Nanobody design against a Nostocales DUF6888 domain-containing protein

The target was a DUF6888 domain-containing protein from Nostocales: MQQQPNHRQLREFVSMSQWLTSSSFPLHLIRMDERTRDVFILAGDILEITIREDGQVYYDQTLHSDTSKAELRDYVLKHREDNEAFYKFSDRVRATAKPIDGDEFFQILASASKYQ

The starting nanobody, numbered sequentially rather than by an antibody scheme: QVQLQESGGGLVQAGGSLRLSCAASGRTDGILAVGWFRQAPGKEREFVAAVFIGLGIIYYADSVKGRFTISRDNAKNTVFLQMNSLKPEDTAVYYCAGVVREYDGGRPIRVQYWGKGTQVTVSS

A model of the two together, with the target as the first chain:
Amino acid sequence: MQQQPNHRQLREFVSMSQWLTSSSFPLHLIRMDERTRDVFILAGDILEITIREDGQVYYDQTLHSDTSKAELRDYVLKHREDNEAFYKFSDRVRATAKPIDGDEFFQILASASKYQ
Amino acid sequence: QVQLQESGGGLVQAGGSLRLSCAASGRTDGILAVGWFRQAPGKEREFVAAVFIGLGIIYYADSVKGRFTISRDNAKNTVFLQMNSLKPEDTAVYYCAGVVREYDGGRPIRVQYWGKGTQVTVSS
């Protein structure tokens, strides 16, 4: 039986996806980490969103200065079948992800980037 | 292009209330977020509250949580900041900021707009 997100996670996923796409963040990867039950979203150039099993929404960023994380993110996007690489990236995000912060999210939007 | 105009500032005694308005005009159909910021003399500008359009998600700074309420008129391009239980520490110029999706050719961009600010002064 294939594992699926629970109802709380699905509600948050729909809401976050609508917000991300209406804010001009392309969605590059959407999947579940079967080990942690996180719903995992890679969006825009550097944004990671996770919706944990309890429905709480967290975010992280892959800063360009963090070259090892940036290389791993790029690899995961190009090798969608490599579960171990995804798990390494997911673990790294989970270690540093923070609950959604309105000031920081507003500043991300307000950076006036022409491309994301 | 979008213009933002704040109104509702003024002088009020501690414990009082004020309601700020941020009216948006121009090409408002691409508004992604509207936020309130404030700057007291000699201090850095700080975040007060924001609404993220589409989701209806609202955030408040800890310093105003429970006292301030942000709201939006769905039919109008106006965002409000209801400020209750005002303290002298709330004295500042309040700015409305908006982030708008616009197109450069066929390519989406995000552009930030600021109002000119409205003074709020809370006397003890």

All structures and binding effects described here are computed predictions, not measurements.

Trial 1. I57R changed a CDR2 isoleucine that had no steady contact with the target. Computed binding went up, and the variant became the baseline. Arg57 formed a salt bridge with the target's Glu12, so the gain probably came from giving an idle position a long, positive side chain within reach of an acid.

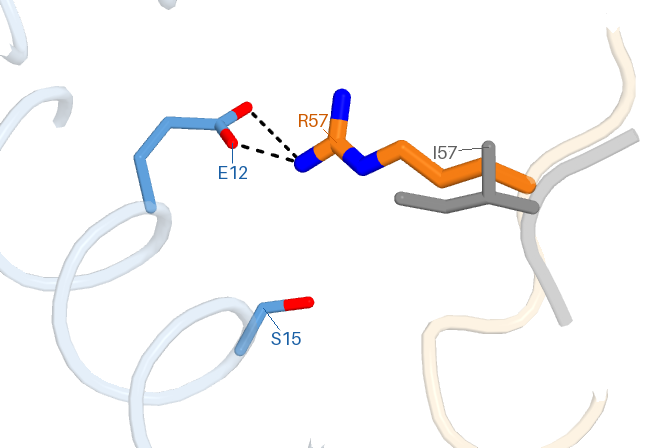
I57R near the target's Glu12 and Ser15, with the old side chain gray, the new one orange and target residues blue. In every panel, a dashed line is a polar contact in that particular model; the text follows the consensus of the predictions, so the two can differ.

Trial 2. A50V+L55Y changed CDR2 residues: Ala50 grazed the target's Phe106, and Leu55 lay against its Ser15 and Trp19. The pair raised computed binding and was carried forward. Val50 met the target's Gly102, while Tyr55 added Met16 to the leucine's contacts. Either larger side chain may have filled spare room.

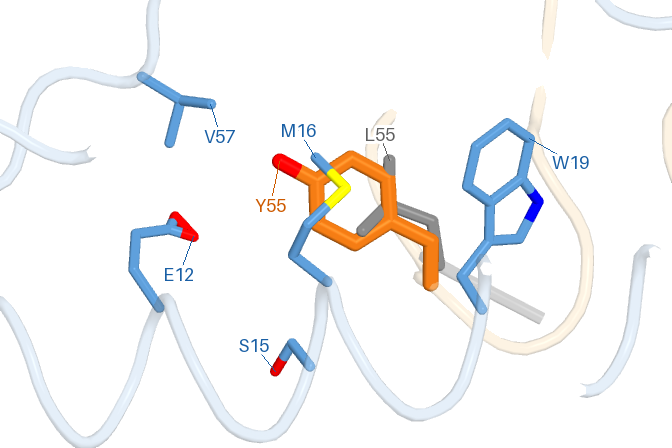
L55Y with the target's Glu12, Ser15, Met16, Trp19 and Val57.

Trial 3. G35S+I109F altered Gly35 in CDR1, which brushed the target's Phe106, and Ile109 in CDR3, which brushed its Gln116. Computed binding fell sharply, and the baseline stood. The variant could not be placed reliably on the target. Crowding near Phe106 or a reshaped CDR3 was possible, but the faint original contacts explained little.

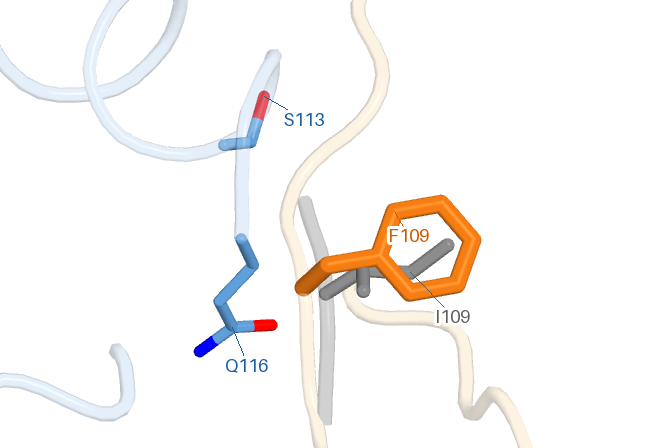
I109F laid onto the earlier design's pose, beside the target's Ser113 and Gln116.

Trial 4. L32Q+F52K replaced Leu32 in CDR1, which touched the target's Ser23 and Leu109, and Phe52 in CDR2, which sat among its Trp19, Phe105, Phe106 and Leu109. A large drop in computed binding ruled the pair out. No dependable pose emerged. Polar side chains probably suited this greasy patch poorly, particularly a lysine whose charge would be buried, though neither change was tested alone.

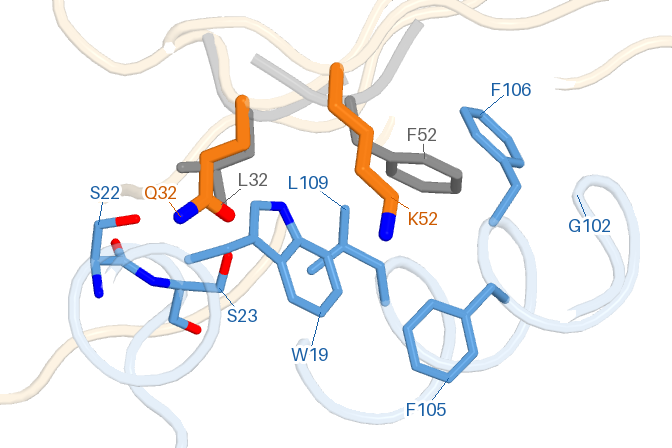
F52K and L32Q laid onto the earlier pose, with the target's Trp19, Ser23, Phe105, Phe106 and Leu109.

Trial 5. Y55I+Y59G removed CDR2 tyrosines: Tyr55 rested on the target's Ser15, Met16 and Trp19, and Tyr59 on its Ile100 and Gly102. Computed binding went up, making this the new baseline. Ile55 kept Met16 and Trp19, while Gly59 only skimmed the target's Asp101. Elsewhere, Val50 reached the target's Phe106, Phe52 reached its Ile100, and the Ile53 backbone hydrogen-bonded to its Trp19. Shedding bulk apparently let CDR2 settle more snugly.

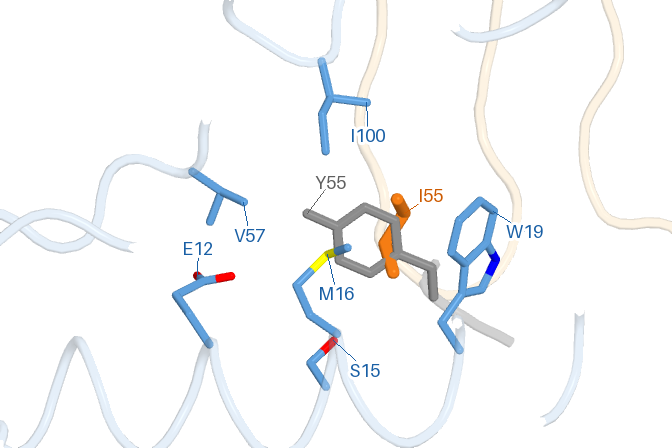
Y55I with the target's Ser15, Met16, Trp19 and Ile100.

Trial 6. V99Y+R101H changed CDR3, where Val99 nestled against the target's Phe106, Leu109 and Ala110, and Arg101 hydrogen-bonded to its Ser22 backbone. Computed binding went far down, so neither change was kept. The model found no convincing placement. Tyrosine may have overfilled the valine's space, and histidine may have been too short to reach Ser22.

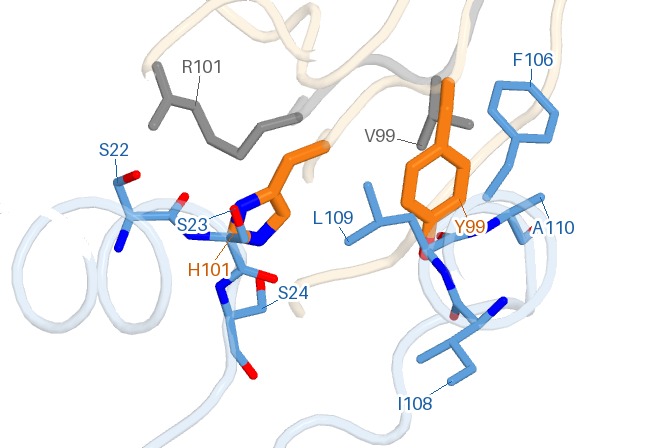
V99Y and R101H laid onto the earlier pose, with the target's Ser22, Phe106, Leu109 and Ala110.

Trial 7. A97L+I109E replaced the CDR3 residues Ala97, which touched the target's Phe106, and Ile109, which grazed its Ser24 and Ser113. The baseline stayed, as computed binding dropped steeply. Leu97 still met Phe106 and Glu109 skimmed Ser24, but Phe52 lost the target's Ile100 and Arg110 lost its Ser113. Extra bulk in the core or a new charge in the loop may have shifted the fit.

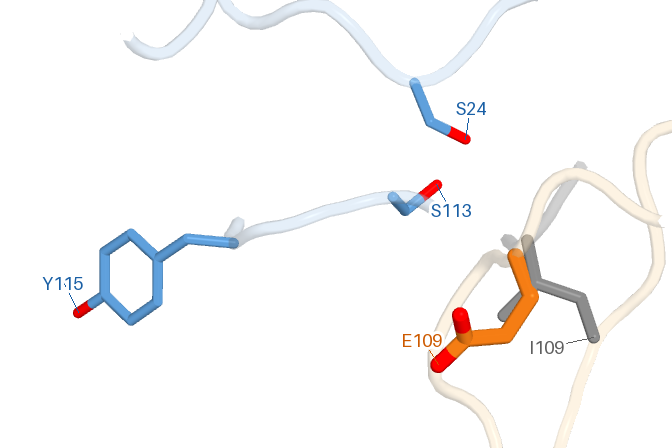
I109E with the target's Ser24, Ser113 and Tyr115.

Trial 8. I53V+G59R changed Ile53, whose backbone hydrogen-bonded to the target's Trp19, and Gly59, which lay lightly against its Asp101. Computed binding was much lower, and the pair was dropped. With no trustworthy pose, the cause remained uncertain. Valine has the same backbone groups as isoleucine, so renewed bulk at position 59 seemed the likelier problem, despite the nearby acid.

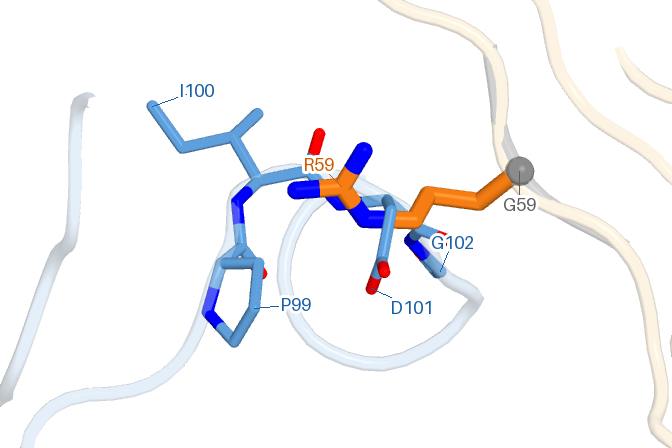
G59R laid onto the earlier pose, beside the target's Pro99, Ile100, Asp101 and Gly102.

Trial 9. I109Y+R110T altered neighbors in CDR3. Ile109 brushed the target's Ser24 and Ser113, while Arg110 hydrogen-bonded to the backbone of its Ser23 and Leu109 and leaned on its Phe25, Leu109 and Ser113. Computed binding went down heavily, leaving the baseline in place. No reliable complex was predicted. Threonine probably could not span the backbone sites that arginine linked, although the tyrosine may also have hurt.

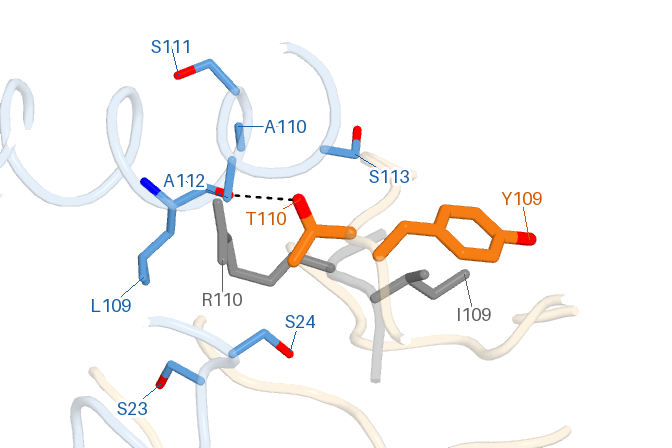
R110T and I109Y with the target's Ser23, Ser24, Leu109, Ala110 and Ser113.

Trial 10. R107K swapped a CDR3 arginine that lay against the target's Tyr115. Computed binding held about level, and the arginine stayed. Lys107 made no steady target contact, which suggested that the contact with Tyr115 contributed little.

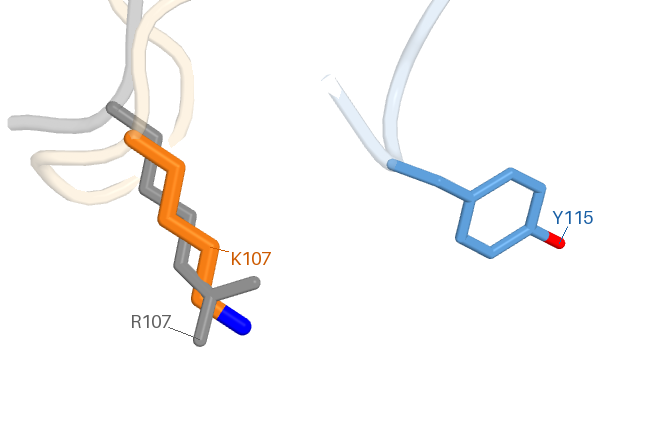
R107K beside the target's Tyr115.

Trial 11. I55L exchanged the CDR2 isoleucine touching the target's Met16 and Trp19 for its isomer. This lowered computed binding and was not kept. Leu55 touched the same residues, but Arg110 lost the target's Ser113. Isoleucine's branch near the backbone may have fitted better; the local contacts did not explain the difference.

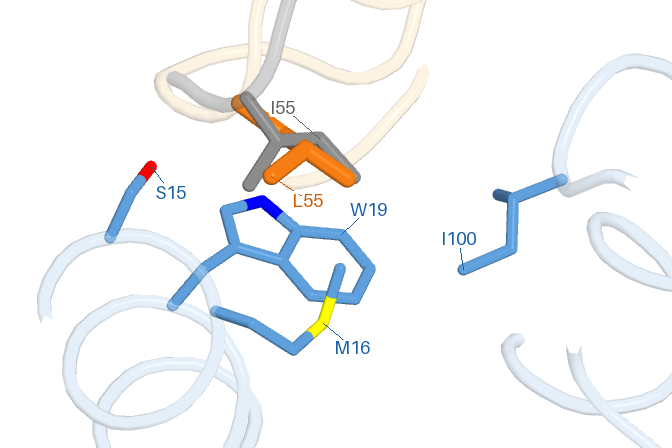
I55L with the target's Ser15, Met16, Trp19 and Ile100.

Trial 12. G59Y+D104W changed Gly59, which skimmed the target's Asp101, and Asp104 in CDR3, which had no steady target contact. Computed binding fell far below the baseline, which was retained. Tyr59 regained the target's Ile100 and Gly102, Phe52 picked up Gly102, and Trp104 found no partner. The contacts that Val50, Phe52 and Ile53 had gained in trial 5 all disappeared, suggesting that the tyrosine obstructed that seating, though an effect of Trp104 could not be excluded.

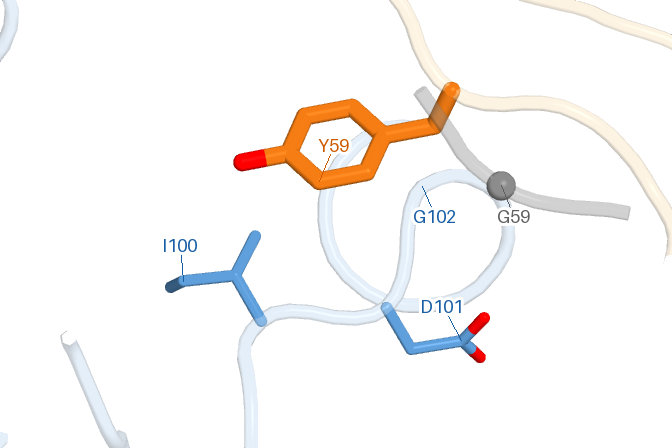
G59Y with the target's Ile100, Asp101 and Gly102.

Trial 13. G59Y+R110T replaced Gly59, beside the target's Asp101, and Arg110, which linked the backbone of its Ser23 and Leu109. The result was a large fall in computed binding, and the baseline held. Thr110 hydrogen-bonded to the target's Leu109 and Ala110 backbone but let go of Ser23, Phe25 and Ser113. Ile55 gained the target's Gln18 and Arg101 its Ser24, while Leu32 lost Ser23. Tyr59 again covered the target's Ile100 and Gly102, and again Phe52 lost Ile100 and Ile53 its bond to the target's Trp19. Both changes probably contributed.

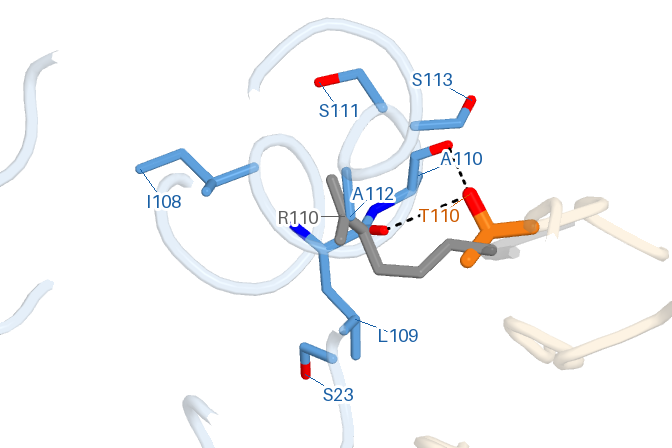
R110T with the target's Ser23, Leu109, Ala110 and Ser113.

Trial 14. I55M+I58H changed Ile55, which rested on the target's Met16 and Trp19, and its CDR2 neighbor Ile58, which grazed the target's Asp101. Computed binding went down, and both isoleucines stayed. Met55 additionally reached the target's Ile100 and His58 still only grazed Asp101, while Ala97 lost the target's Phe106. The added reach may have come at the expense of the core fit.

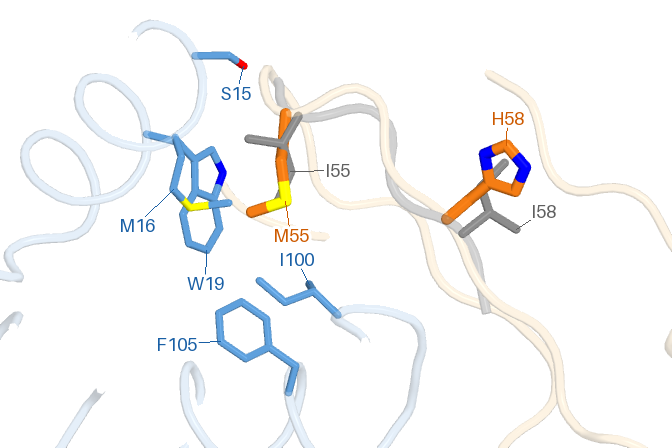
I55M and I58H with the target's Met16, Trp19, Ile100 and Phe105.

Trial 15. L32F+G59A enlarged Leu32, which touched the target's Ser23, and Gly59, at the edge of its Asp101. The pair sent computed binding sharply down and was discarded. Phe32 spread across the target's Trp19, Ser23 and Leu109, and Ala59 pressed on Asp101, but Val50 lost the target's Phe106. Either addition may have propped the surfaces apart.

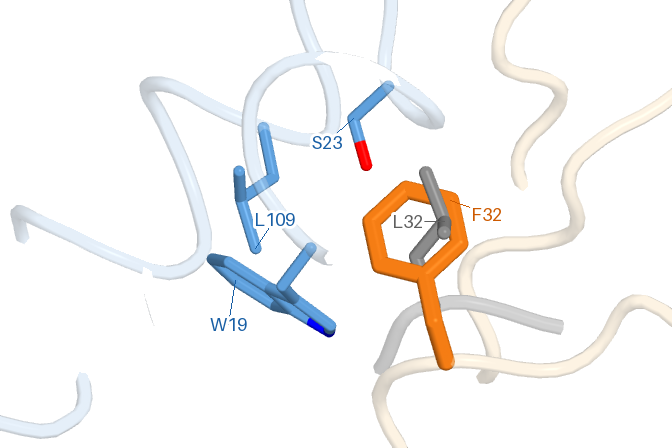
L32F with the target's Trp19, Ser23 and Leu109.

Trial 16. R101K+I109L changed Arg101, hydrogen-bonded to the target's Ser22 backbone, and Ile109, in faint contact with its Ser24 and Ser113. Computed binding declined, so the baseline remained. Lys101 preserved the bond and also lay against Ser22, whereas Leu109 of the binder had no steady contact. That made the leucine the likelier cause.

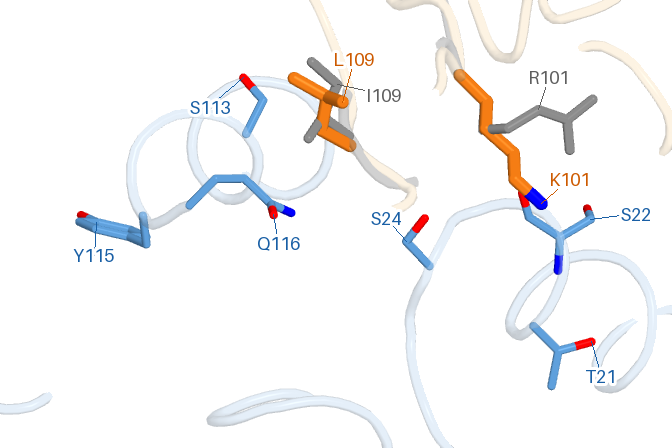
R101K and I109L with the target's Ser22, Ser24, Ser113 and Tyr115.

Trial 17. V99T+R107Q replaced Val99, set against the target's Phe106, Leu109 and Ala110, and Arg107, which touched its Tyr115. Down went computed binding, by a wide margin, and neither was adopted. The variant had no well-defined pose. Threonine resembles valine in shape but probably put a hydroxyl into a nonpolar site; the lost charge at position 107 could also have mattered.

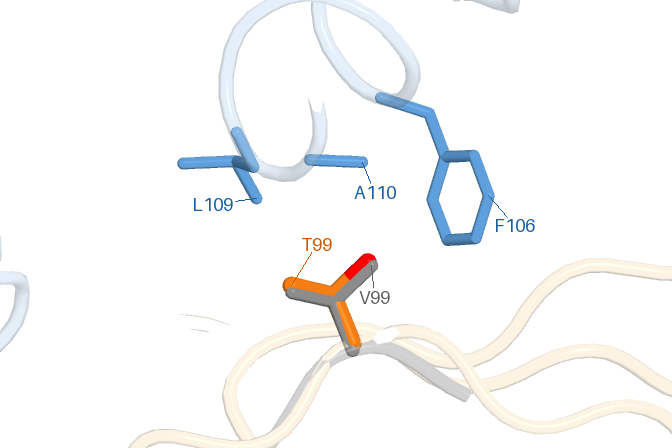
V99T with the target's Phe106, Leu109 and Ala110.

Trial 18. V50A+V99I changed Val50, which touched the target's Gly102 and Phe106, and Val99, which touched its Phe106, Leu109 and Ala110. With computed binding lower, both valines were retained. Ala50 only grazed Phe106, while Ile99 kept the valine's partners. A gap at position 50 was a plausible cause, as was mild crowding at 99.

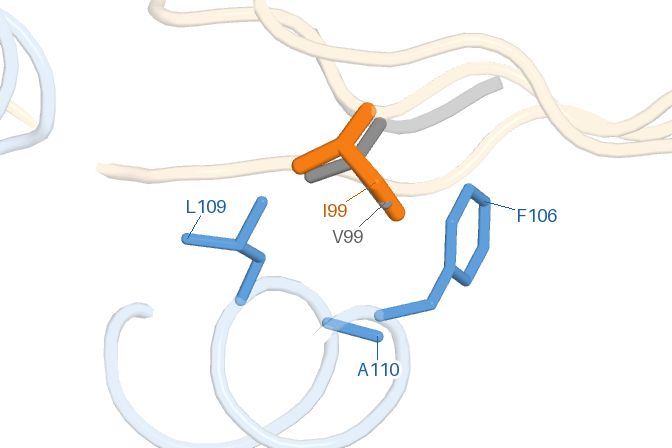
V99I with the target's Phe106, Leu109 and Ala110.

Trial 19. I109L alone changed the CDR3 isoleucine that brushed the target's Ser24 and Ser113. Computed binding went down steeply, and the baseline stood. The leucine met the target's Tyr115, while Ala97 lost its Phe106. Such peripheral contacts hardly accounted for the loss, so isoleucine may instead have supported the shape of CDR3. The milder fall in trial 16 hinted that Lys101 had offset part of the cost.

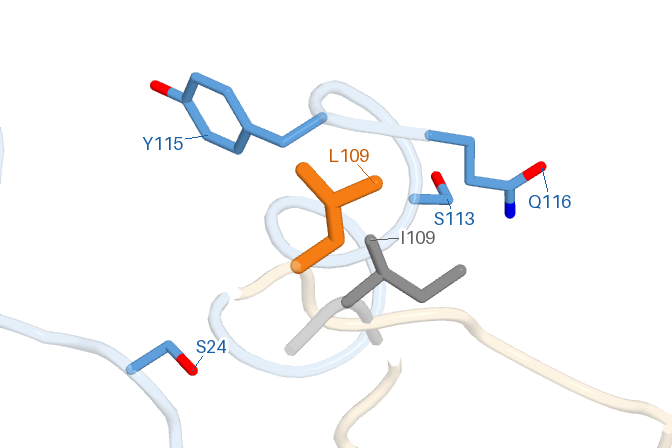
I109L with the target's Ser24, Ser113, Tyr115 and Gln116.

The best design came from trial 5 and carried A50V+L55I+I57R+Y59G relative to the start. Its computed binding was far higher than the starting design's, and its interface was predicted with moderate confidence.

Final sequence: QVQLQESGGGLVQAGGSLRLSCAASGRTDGILAVGWFRQAPGKEREFVAVVFIGIGRIGYADSVKGRFTISRDNAKNTVFLQMNSLKPEDTAVYYCAGVVREYDGGRPIRVQYWGKGTQVTVSS

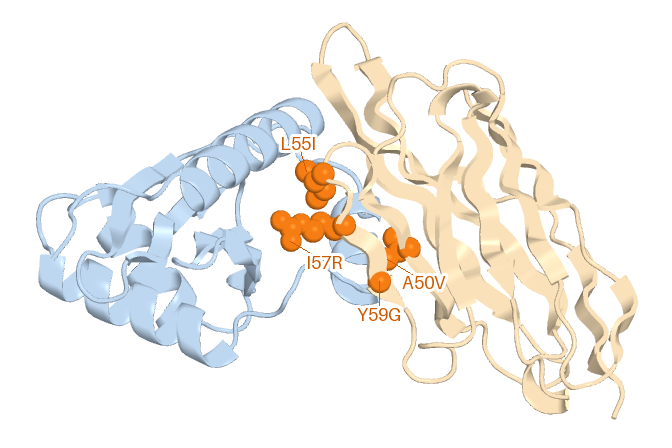
The final complex, with the target pale blue, the binder pale orange and side chains that differ from the start as orange spheres.

The predictions favored a closely fitted nonpolar core over the target's Trp19, Phe105, Phe106 and Leu109. On the binder, this meant an aromatic Phe52, compact valines at 50 and 99, and small Ala33 and Ala97, with framework Phe37 also meeting Phe106. Ile55 suited the target's Met16 and Trp19, and Gly59 appeared to leave room beside its Ile100 to Gly102. Around the core, the predictions favored long, basic side chains: Arg57 for the target's Glu12, Arg101 (or possibly lysine) for its Ser22 backbone, and Arg110 for its Ser23 and Leu109 backbone. Binder position 107 tolerated lysine.

The predictions argued against polar or bulkier residues in the core, a side chain at binder position 59, shortening Arg110, and replacing Ile109 despite its faint contacts. Most of these warnings rested on paired changes; only the preferences for Arg57, Ile55 and Ile109 were isolated. New contacts often accompanied lower computed binding when existing ones around the target's Phe106, Ile100 or Trp19 were lost.